# Reading a minibinder's interface with a DUF721 protein

A methionine sits in the middle of this site, on a helical face lined with leucines and bordered by strands. The target is a DUF721 domain-containing protein from Burkholderiales, possibly one domain of a longer chain, and the binder is a helical minibinder of 83 residues.

Target sequence: MRRPDAPPAPKTGGPAVPDPTPISQALAQHQGLARLGLLMQESQRRMALVAPALPGAMTRFVKPGPIDEDGWTLLAANAAVAAKLRQLQPRLEARLQEQGLQPSRVRIKVQQG

Starting binder: SERERLVRKARRAYRFARRVYRREGFPEARELMMELREVHERAKRGEISPRYLRGFLAFAVRFLRMLLGLTEAEAERELAKIQ

All structures and binding effects here are computed, not measured. Each design is made from the working design, meaning the best so far, and compared with it. Mutations carry forward only where I say so. Target residues are always labelled as such, and all others belong to the binder.

## The helical face and the neighbouring strand

The first design puts proline in place of Leu32, a helix 2 residue resting on target Leu36. Looking at this mutation, the predicted binding verdict is strongly unfavorable. No reliable bound arrangement emerges. Proline lacks a backbone amide hydrogen, so it probably disrupts the helix as well as removing the leucine contact.

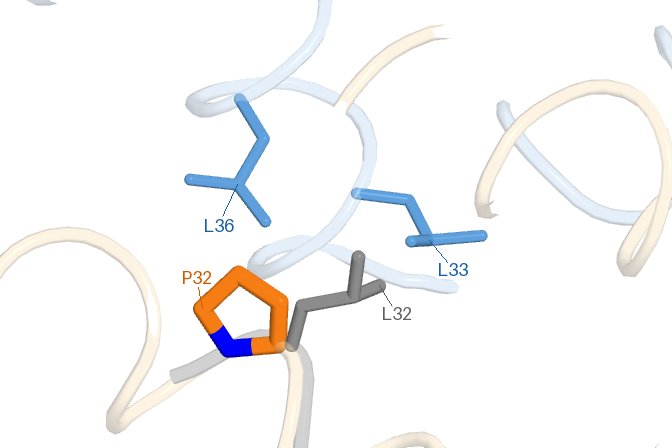
Proline (orange) in place of Leu32 (gray), overlaid on the earlier pose beside target Leu33 and Leu36 (blue). The close-ups each come from a single predicted structure, whose polar contacts are dashed; the text follows the consensus of the predictions, so the two can differ.

Next is isoleucine in place of Met66, which touches target Met40 from helix 3. The computed effect on binding, judged against the working design, is a large reduction. The binder cannot be placed with confidence. A β-branched side chain may lack the reach needed here and sit less comfortably in the helix.

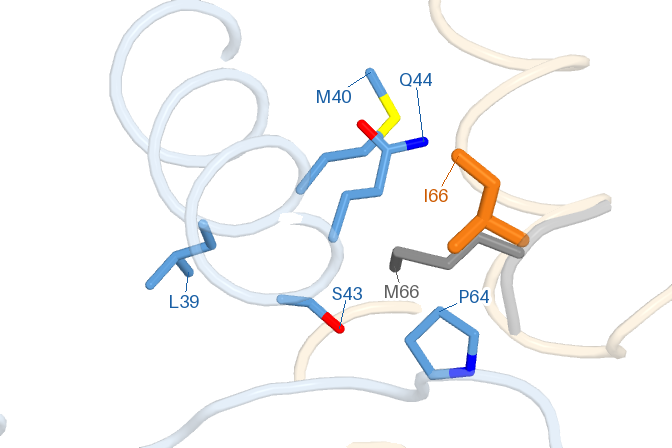
Isoleucine in place of Met66, with target Leu39, Met40 and Ser43.

Now take leucine in place of Phe56, which lies against target His30 and Leu33, with phenylalanine in place of Met66, the neighbour of target Met40. The binder bearing both is predicted to outperform the working design by a wide margin. Leu56 meets target Ala26 and His30, while Phe66 spans target Leu39, Met40, Ser43, Pro64, Gly65 and Pro66. The ring plausibly fills the space between helix and strand, though neither mutation is tested alone. Both carry forward.

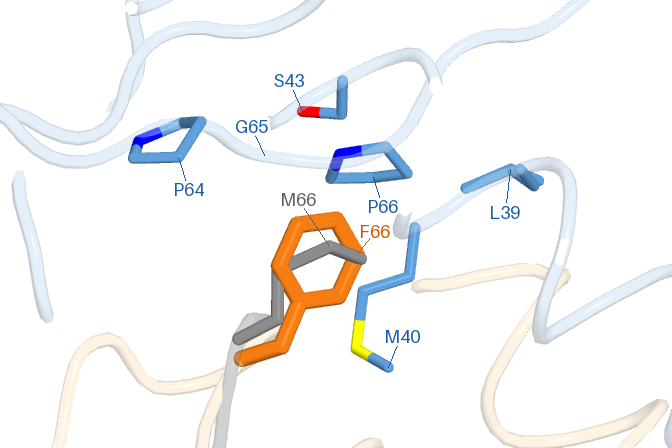
Phenylalanine in place of Met66, with target Met40, Ser43 and Pro64 to Pro66.

Leucine in place of Glu24 comes with valine in place of Phe66. The glutamate forms a salt bridge with target Lys109 and touches target Gln112, while the ring bridges helix and strand. For this pair, the modelled verdict is strongly unfavorable. There is no trustworthy complex to inspect, but losing the charge pair and shrinking the ring could both contribute.

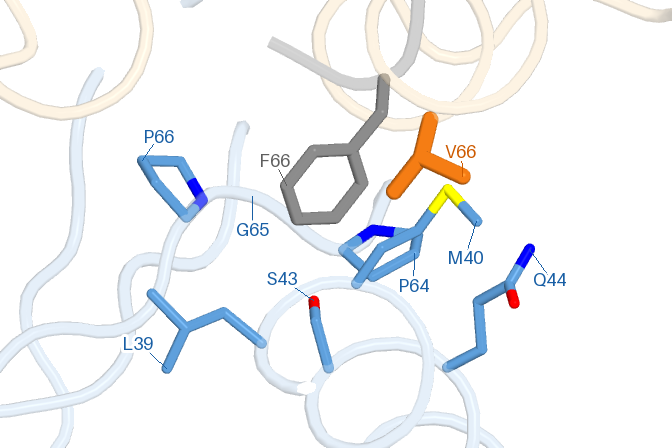
Valine in place of Phe66, with target Leu39, Met40 and Pro66.

## Around the hydrophobic patch

Another design has glutamate in place of Tyr52, which leans on target Ala26 and Gln29, and methionine in place of Leu67, which touches target Pro66. The binder bearing them is expected to perform like the working design, which stays unchanged. Glu52 hydrogen bonds to target His30, and Met67 keeps the proline contact. The Gly69 backbone gains a bond to target Lys63 while Glu24 leaves target Gln112, so gains and losses may cancel.

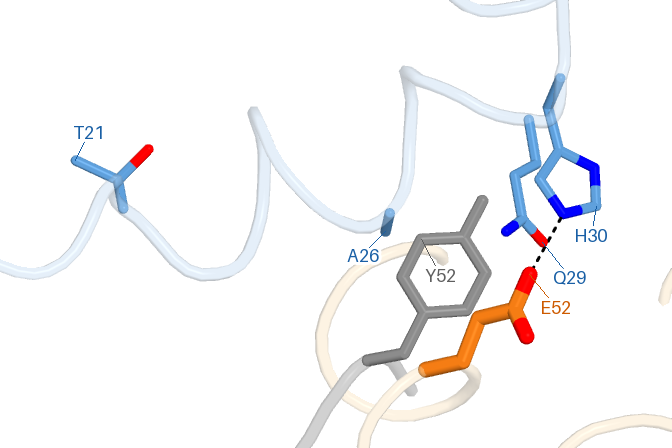
Glutamate in place of Tyr52, with target Ala26, Gln29 and His30.

Glutamine in place of Arg62 alters a side chain lying along target Met40. Looking at this mutation, the predicted verdict is neutral, and it is not kept here. Gln62 makes the same contact, and Arg51 picks up hydrogen bonds to target Thr21. The methionine contact apparently does not need a positive charge.

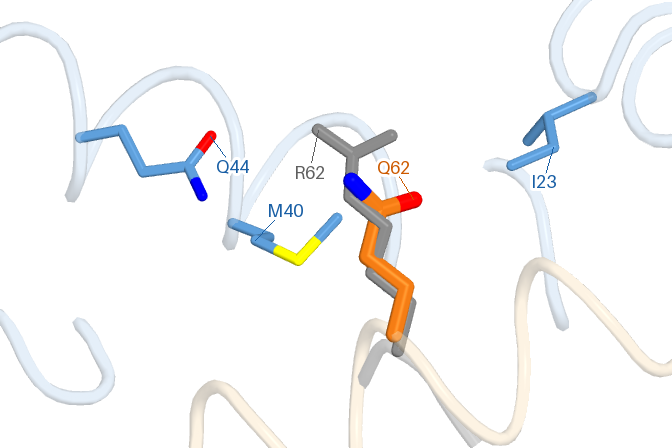
Glutamine in place of Arg62, with target Ile23, Met40 and Gln44.

Then come aspartate in place of Phe26, a loop residue against target Pro66 and Lys109, and glycine in place of Glu35, which covers target His30, Gly32 and Leu33. Their computed effect on binding is a reduction. Asp26 finds no lasting partner, Gly35 only grazes the target, and Glu24 loses its salt bridge. Both mutations remove packing surface, which new contacts with target Thr21 seem unable to replace.

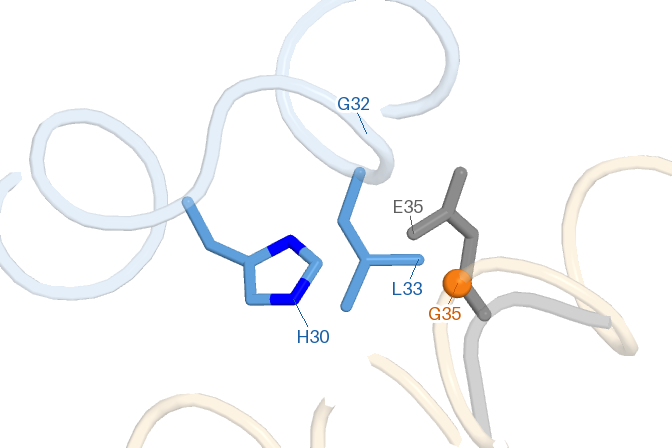
Glycine in place of Glu35, with target His30, Gly32 and Leu33.

## Along the binder's third helix

Phe59 nestles among target Ile23, Leu27, Leu33, Leu36, Gly37 and Met40. The binder bearing histidine in place of Phe59 is predicted to underperform the working design. His59 retains target Ile23, Leu27 and Leu33 and hydrogen bonds to the backbone of the last, but gives up the rest. A smaller, more polar ring probably suits this greasy surface less well.

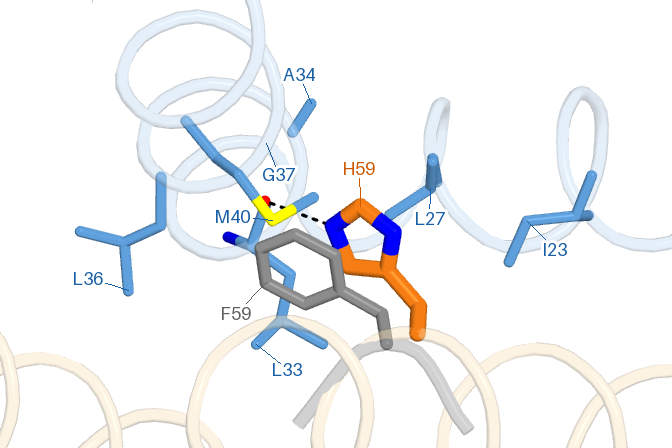
Histidine in place of Phe59, with target Ile23, Leu27, Leu33 and Leu36.

At the helix's end, histidine in place of Leu68 and glutamate in place of Gly69 change residues whose backbones bond to target Gln111. Here the modelled binding verdict is unfavorable. His68 hydrogen bonds to target Lys63, but Glu69 merely brushes the target's tail. Phe59 also loses target Met40, and Phe66 loses target Pro66, suggesting that changes at this turn disturb the central packing.

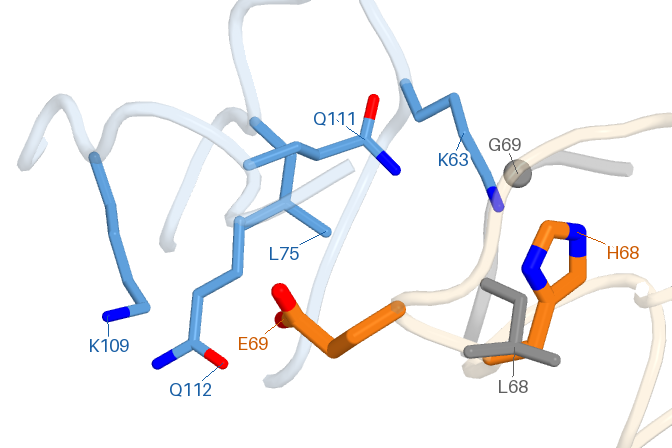
Histidine in place of Leu68 and glutamate in place of Gly69, with the old binder overlaid on the new pose near target Lys63 and Gln111.

Glutamate in place of Arg51, which skims target Pro20, is paired with tyrosine in place of Phe59 in the leucine-rich patch. The predicted effect on binding is a large reduction. Glu51 has no stable contact. Tyr59 bonds to the backbone of target Leu33 but loses target Ile23, Leu36 and Met40, and the Glu24 salt bridge goes too. As with histidine, a hydrogen bond seems a poor trade for nonpolar packing, although the charge reversal may share the blame.

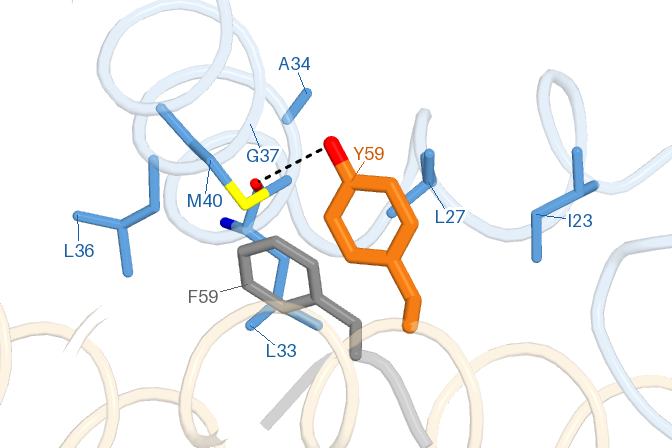
Tyrosine in place of Phe59, with target Leu27, Leu33 and Gly37.

## Where both binder helices meet the target

Tyrosine in place of Leu32, on target Leu36, accompanies leucine in place of Ala58, which only just reaches target Ile23. This binder is computed to fall far below the working design. Tyr32 keeps its partner and Leu58 meets target Pro20 and Ile23, but Phe26 loses target Lys109 and Leu67 loses target Pro66. The added bulk may shift the binder away from the strands.

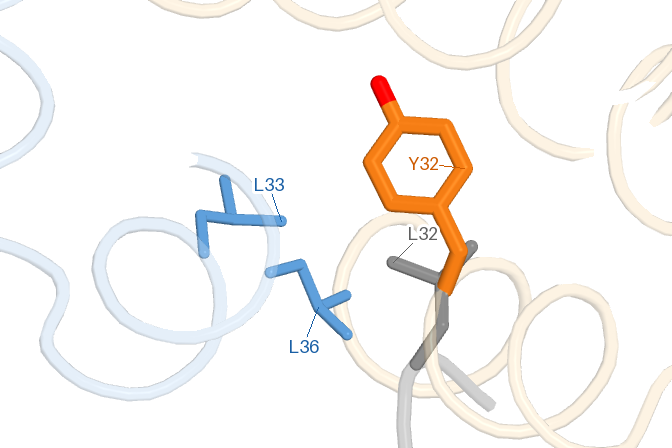
Tyrosine in place of Leu32, with target Leu33 and Leu36.

Glutamate in place of Tyr52, beside target Ala26 and Gln29, returns with methionine in place of Phe66, the ring between helix and strand. Looking at the pair, the predicted verdict is strongly unfavorable. Glu52 again bonds to target His30, while Met66 reaches only target Met40 and Gly65. Since Glu52 was tolerated alongside Met67, the missing ring is the likelier cause.

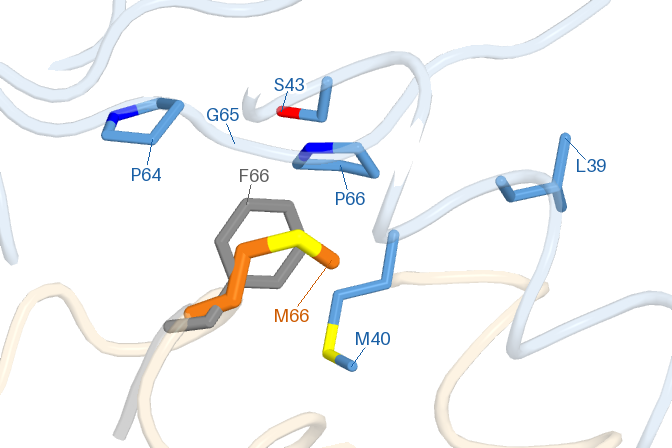
Methionine in place of Phe66, with target Met40, Gly65 and Pro66.

Consider tryptophan in place of Leu32, on target Leu36, with methionine in place of Arg51, loosely near target Pro20. The modelled effect on binding is a steep reduction. Trp32 touches target Leu33 and Leu36, and Met51 finds target Gln25, yet Glu31, Glu35 and Leu56 each lose a contact. As with tyrosine, a large ring at 32 may crowd its neighbours, though neither design isolates that effect.

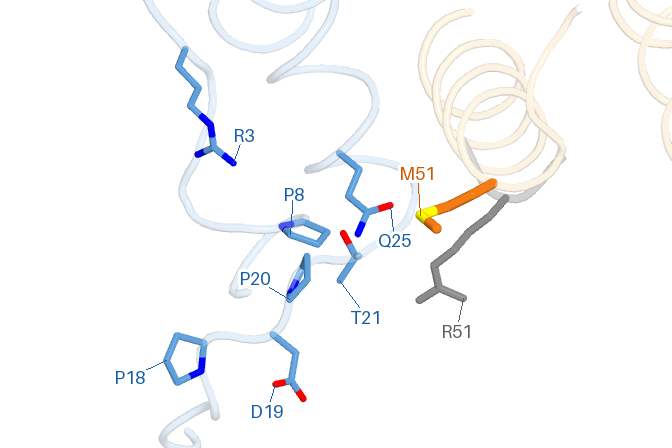
Methionine in place of Arg51, with target Pro20, Thr21 and Gln25.

Arginine in place of Tyr52, on target Ala26 and Gln29, is combined with tyrosine in place of Phe63, on target Leu36 and Met40. The binder bearing both is expected to underperform the working design badly. Arg52 keeps only target Ala26, Tyr63 retains its partners, and Phe59 slips off target Met40. Reduced packing at 52 or a hydroxyl in nonpolar surroundings could be responsible.

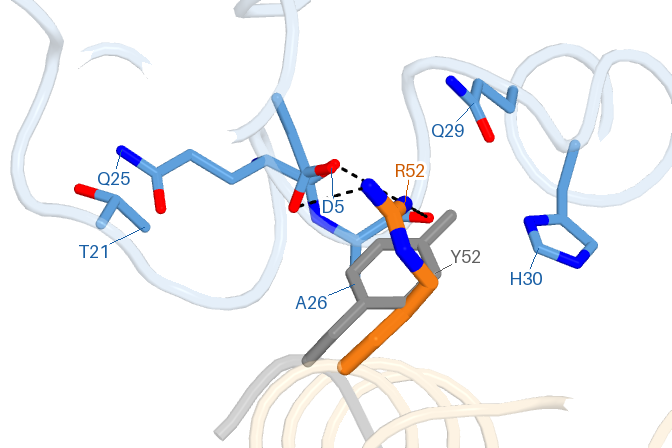
Arginine in place of Tyr52, with target Ala26, Gln29 and His30.

Isoleucine in place of Val39, which hardly reaches target His30, comes with glutamine in place of Arg62, along target Met40. For these mutations, the predicted verdict is favorable. Ile39 settles against target His30 and Leu33, and Gln62 keeps the methionine contact. Glutamine alone was neutral, so the gain probably comes from isoleucine's extra carbon closing a gap. Both carry forward.

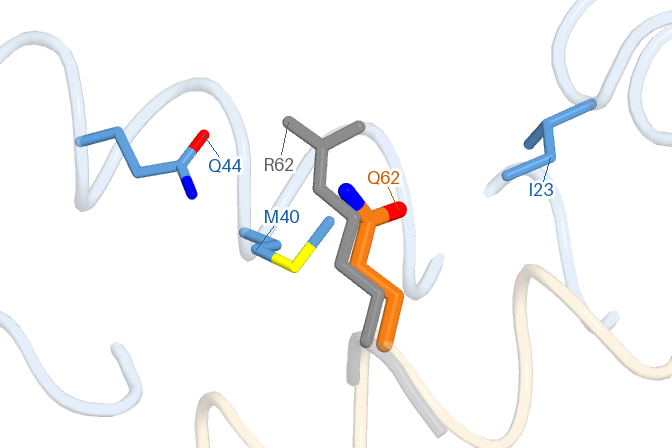
Glutamine in place of Arg62, with target Ile23, Met40 and Gln44.

Arginine in place of Tyr52, still on target Ala26 and Gln29, is now joined by tyrosine in place of Gln62, on target Met40. Judged against the updated working design, the computed effect is a large reduction in binding. Arg52 hydrogen bonds to the side chain and backbone of target Gln29, and Tyr62 touches target Pro18 and Met40. These contacts do not explain so large a drop, though both designs containing Arg52 fare poorly.

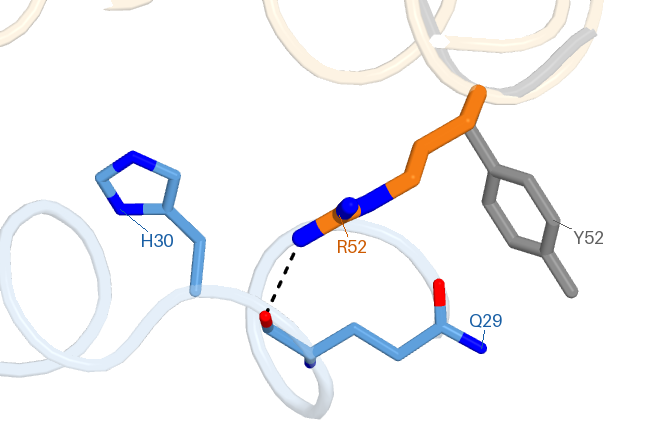
Arginine in place of Tyr52, with the old binder overlaid on the new pose near target Gln29 and His30.

## The outer surface and the strand side

Alanine in place of Ser49 and histidine in place of Arg54 change residues with no persistent target contact. The binder bearing them is predicted to perform like the working design, and neither is kept. The new side chains also stay clear of the target, which likely accounts for the tie.

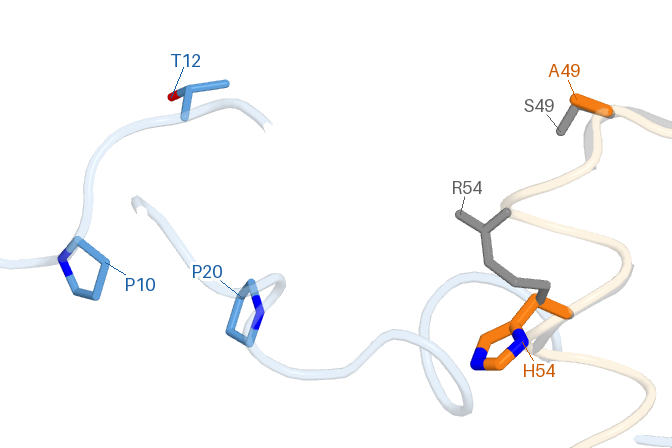
Alanine in place of Ser49 and histidine in place of Arg54, with target Pro10, Thr12 and Pro20.

Serine in place of Glu28 changes a residue that touches target Pro66 and lies close to target Asp68. Looking at this mutation, the modelled verdict is favorable. Ser28 makes only glancing contacts, but Pro27 now meets target Asp68, Phe26 reaches target Thr73, and the Glu24 backbone bonds to target Lys109. Removing repulsion between the acids probably lets the loop settle closer. The serine carries forward.

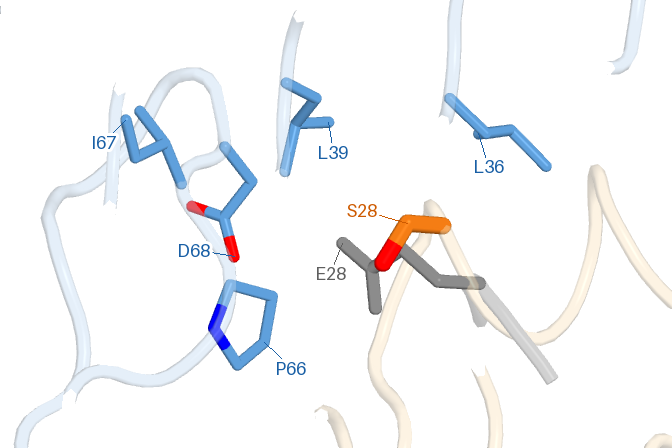
Serine in place of Glu28, with target Leu39, Pro66 and Asp68.

Leucine in place of Glu24, which bonds to target Lys109 and Gln112, is paired with serine in place of Phe66, the ring spanning helix and strand. The predicted effect on binding is a reduction. Leu24 touches only target Gln112, and Ser66 only target Met40. The lost salt bridge and the lost packing may both matter.

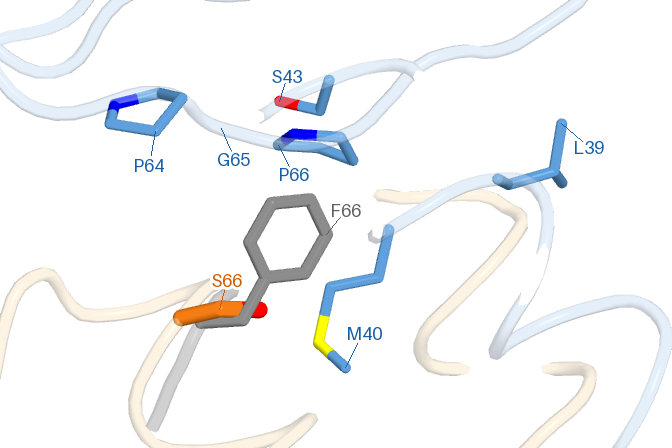
Serine in place of Phe66, with target Met40, Ser43 and Pro66.

## What this surface wants

The best design overall carries Ser28, Ile39, Leu56, Gln62 and Phe66. Its predicted binding ranks far above that of the start, and its interface is modelled with confidence.

Best binder: SERERLVRKARRAYRFARRVYRREGFPSARELMMELREIHERAKRGEISPRYLRGLLAFAVQFLRFLLGLTEAEAERELAKIQ

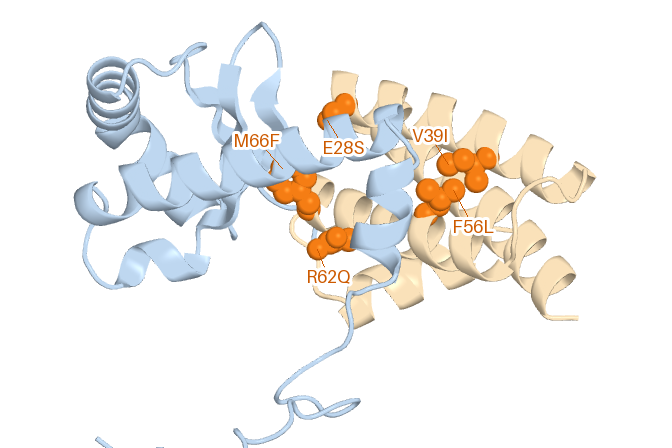
The whole complex, with the target pale blue, the binder pale orange and side chains that differ from the start as orange spheres.

The predictions favor a row of phenylalanines on helix 3: Phe59 in the target's leucine-rich patch, Phe63 on target Leu36 and Met40, and Phe66 between target Met40 and the adjoining strand. Around them they favor medium-sized aliphatic side chains, namely Leu32 against target Leu36, and Ile39 and Leu56 against target His30 and Leu33.

At the rim, the preferred design keeps Glu24 paired with target Lys109, Glu31 with target Arg35, Phe26 on the strands, and Glu35 and Tyr52 on the helical face. A small, uncharged residue suits position 28, and position 62 accepts arginine or glutamine.

The predictions argue against proline at 32, a polar ring at 59, smaller or β-branched residues at 66, and an acid beside target Asp68. Large aromatics at 32, arginine at 52 and tyrosine at 62 or 63 also look risky, although each appears only alongside another mutation. Across this series, extra hydrogen bonds are generally not predicted to make up for lost packing at the centre.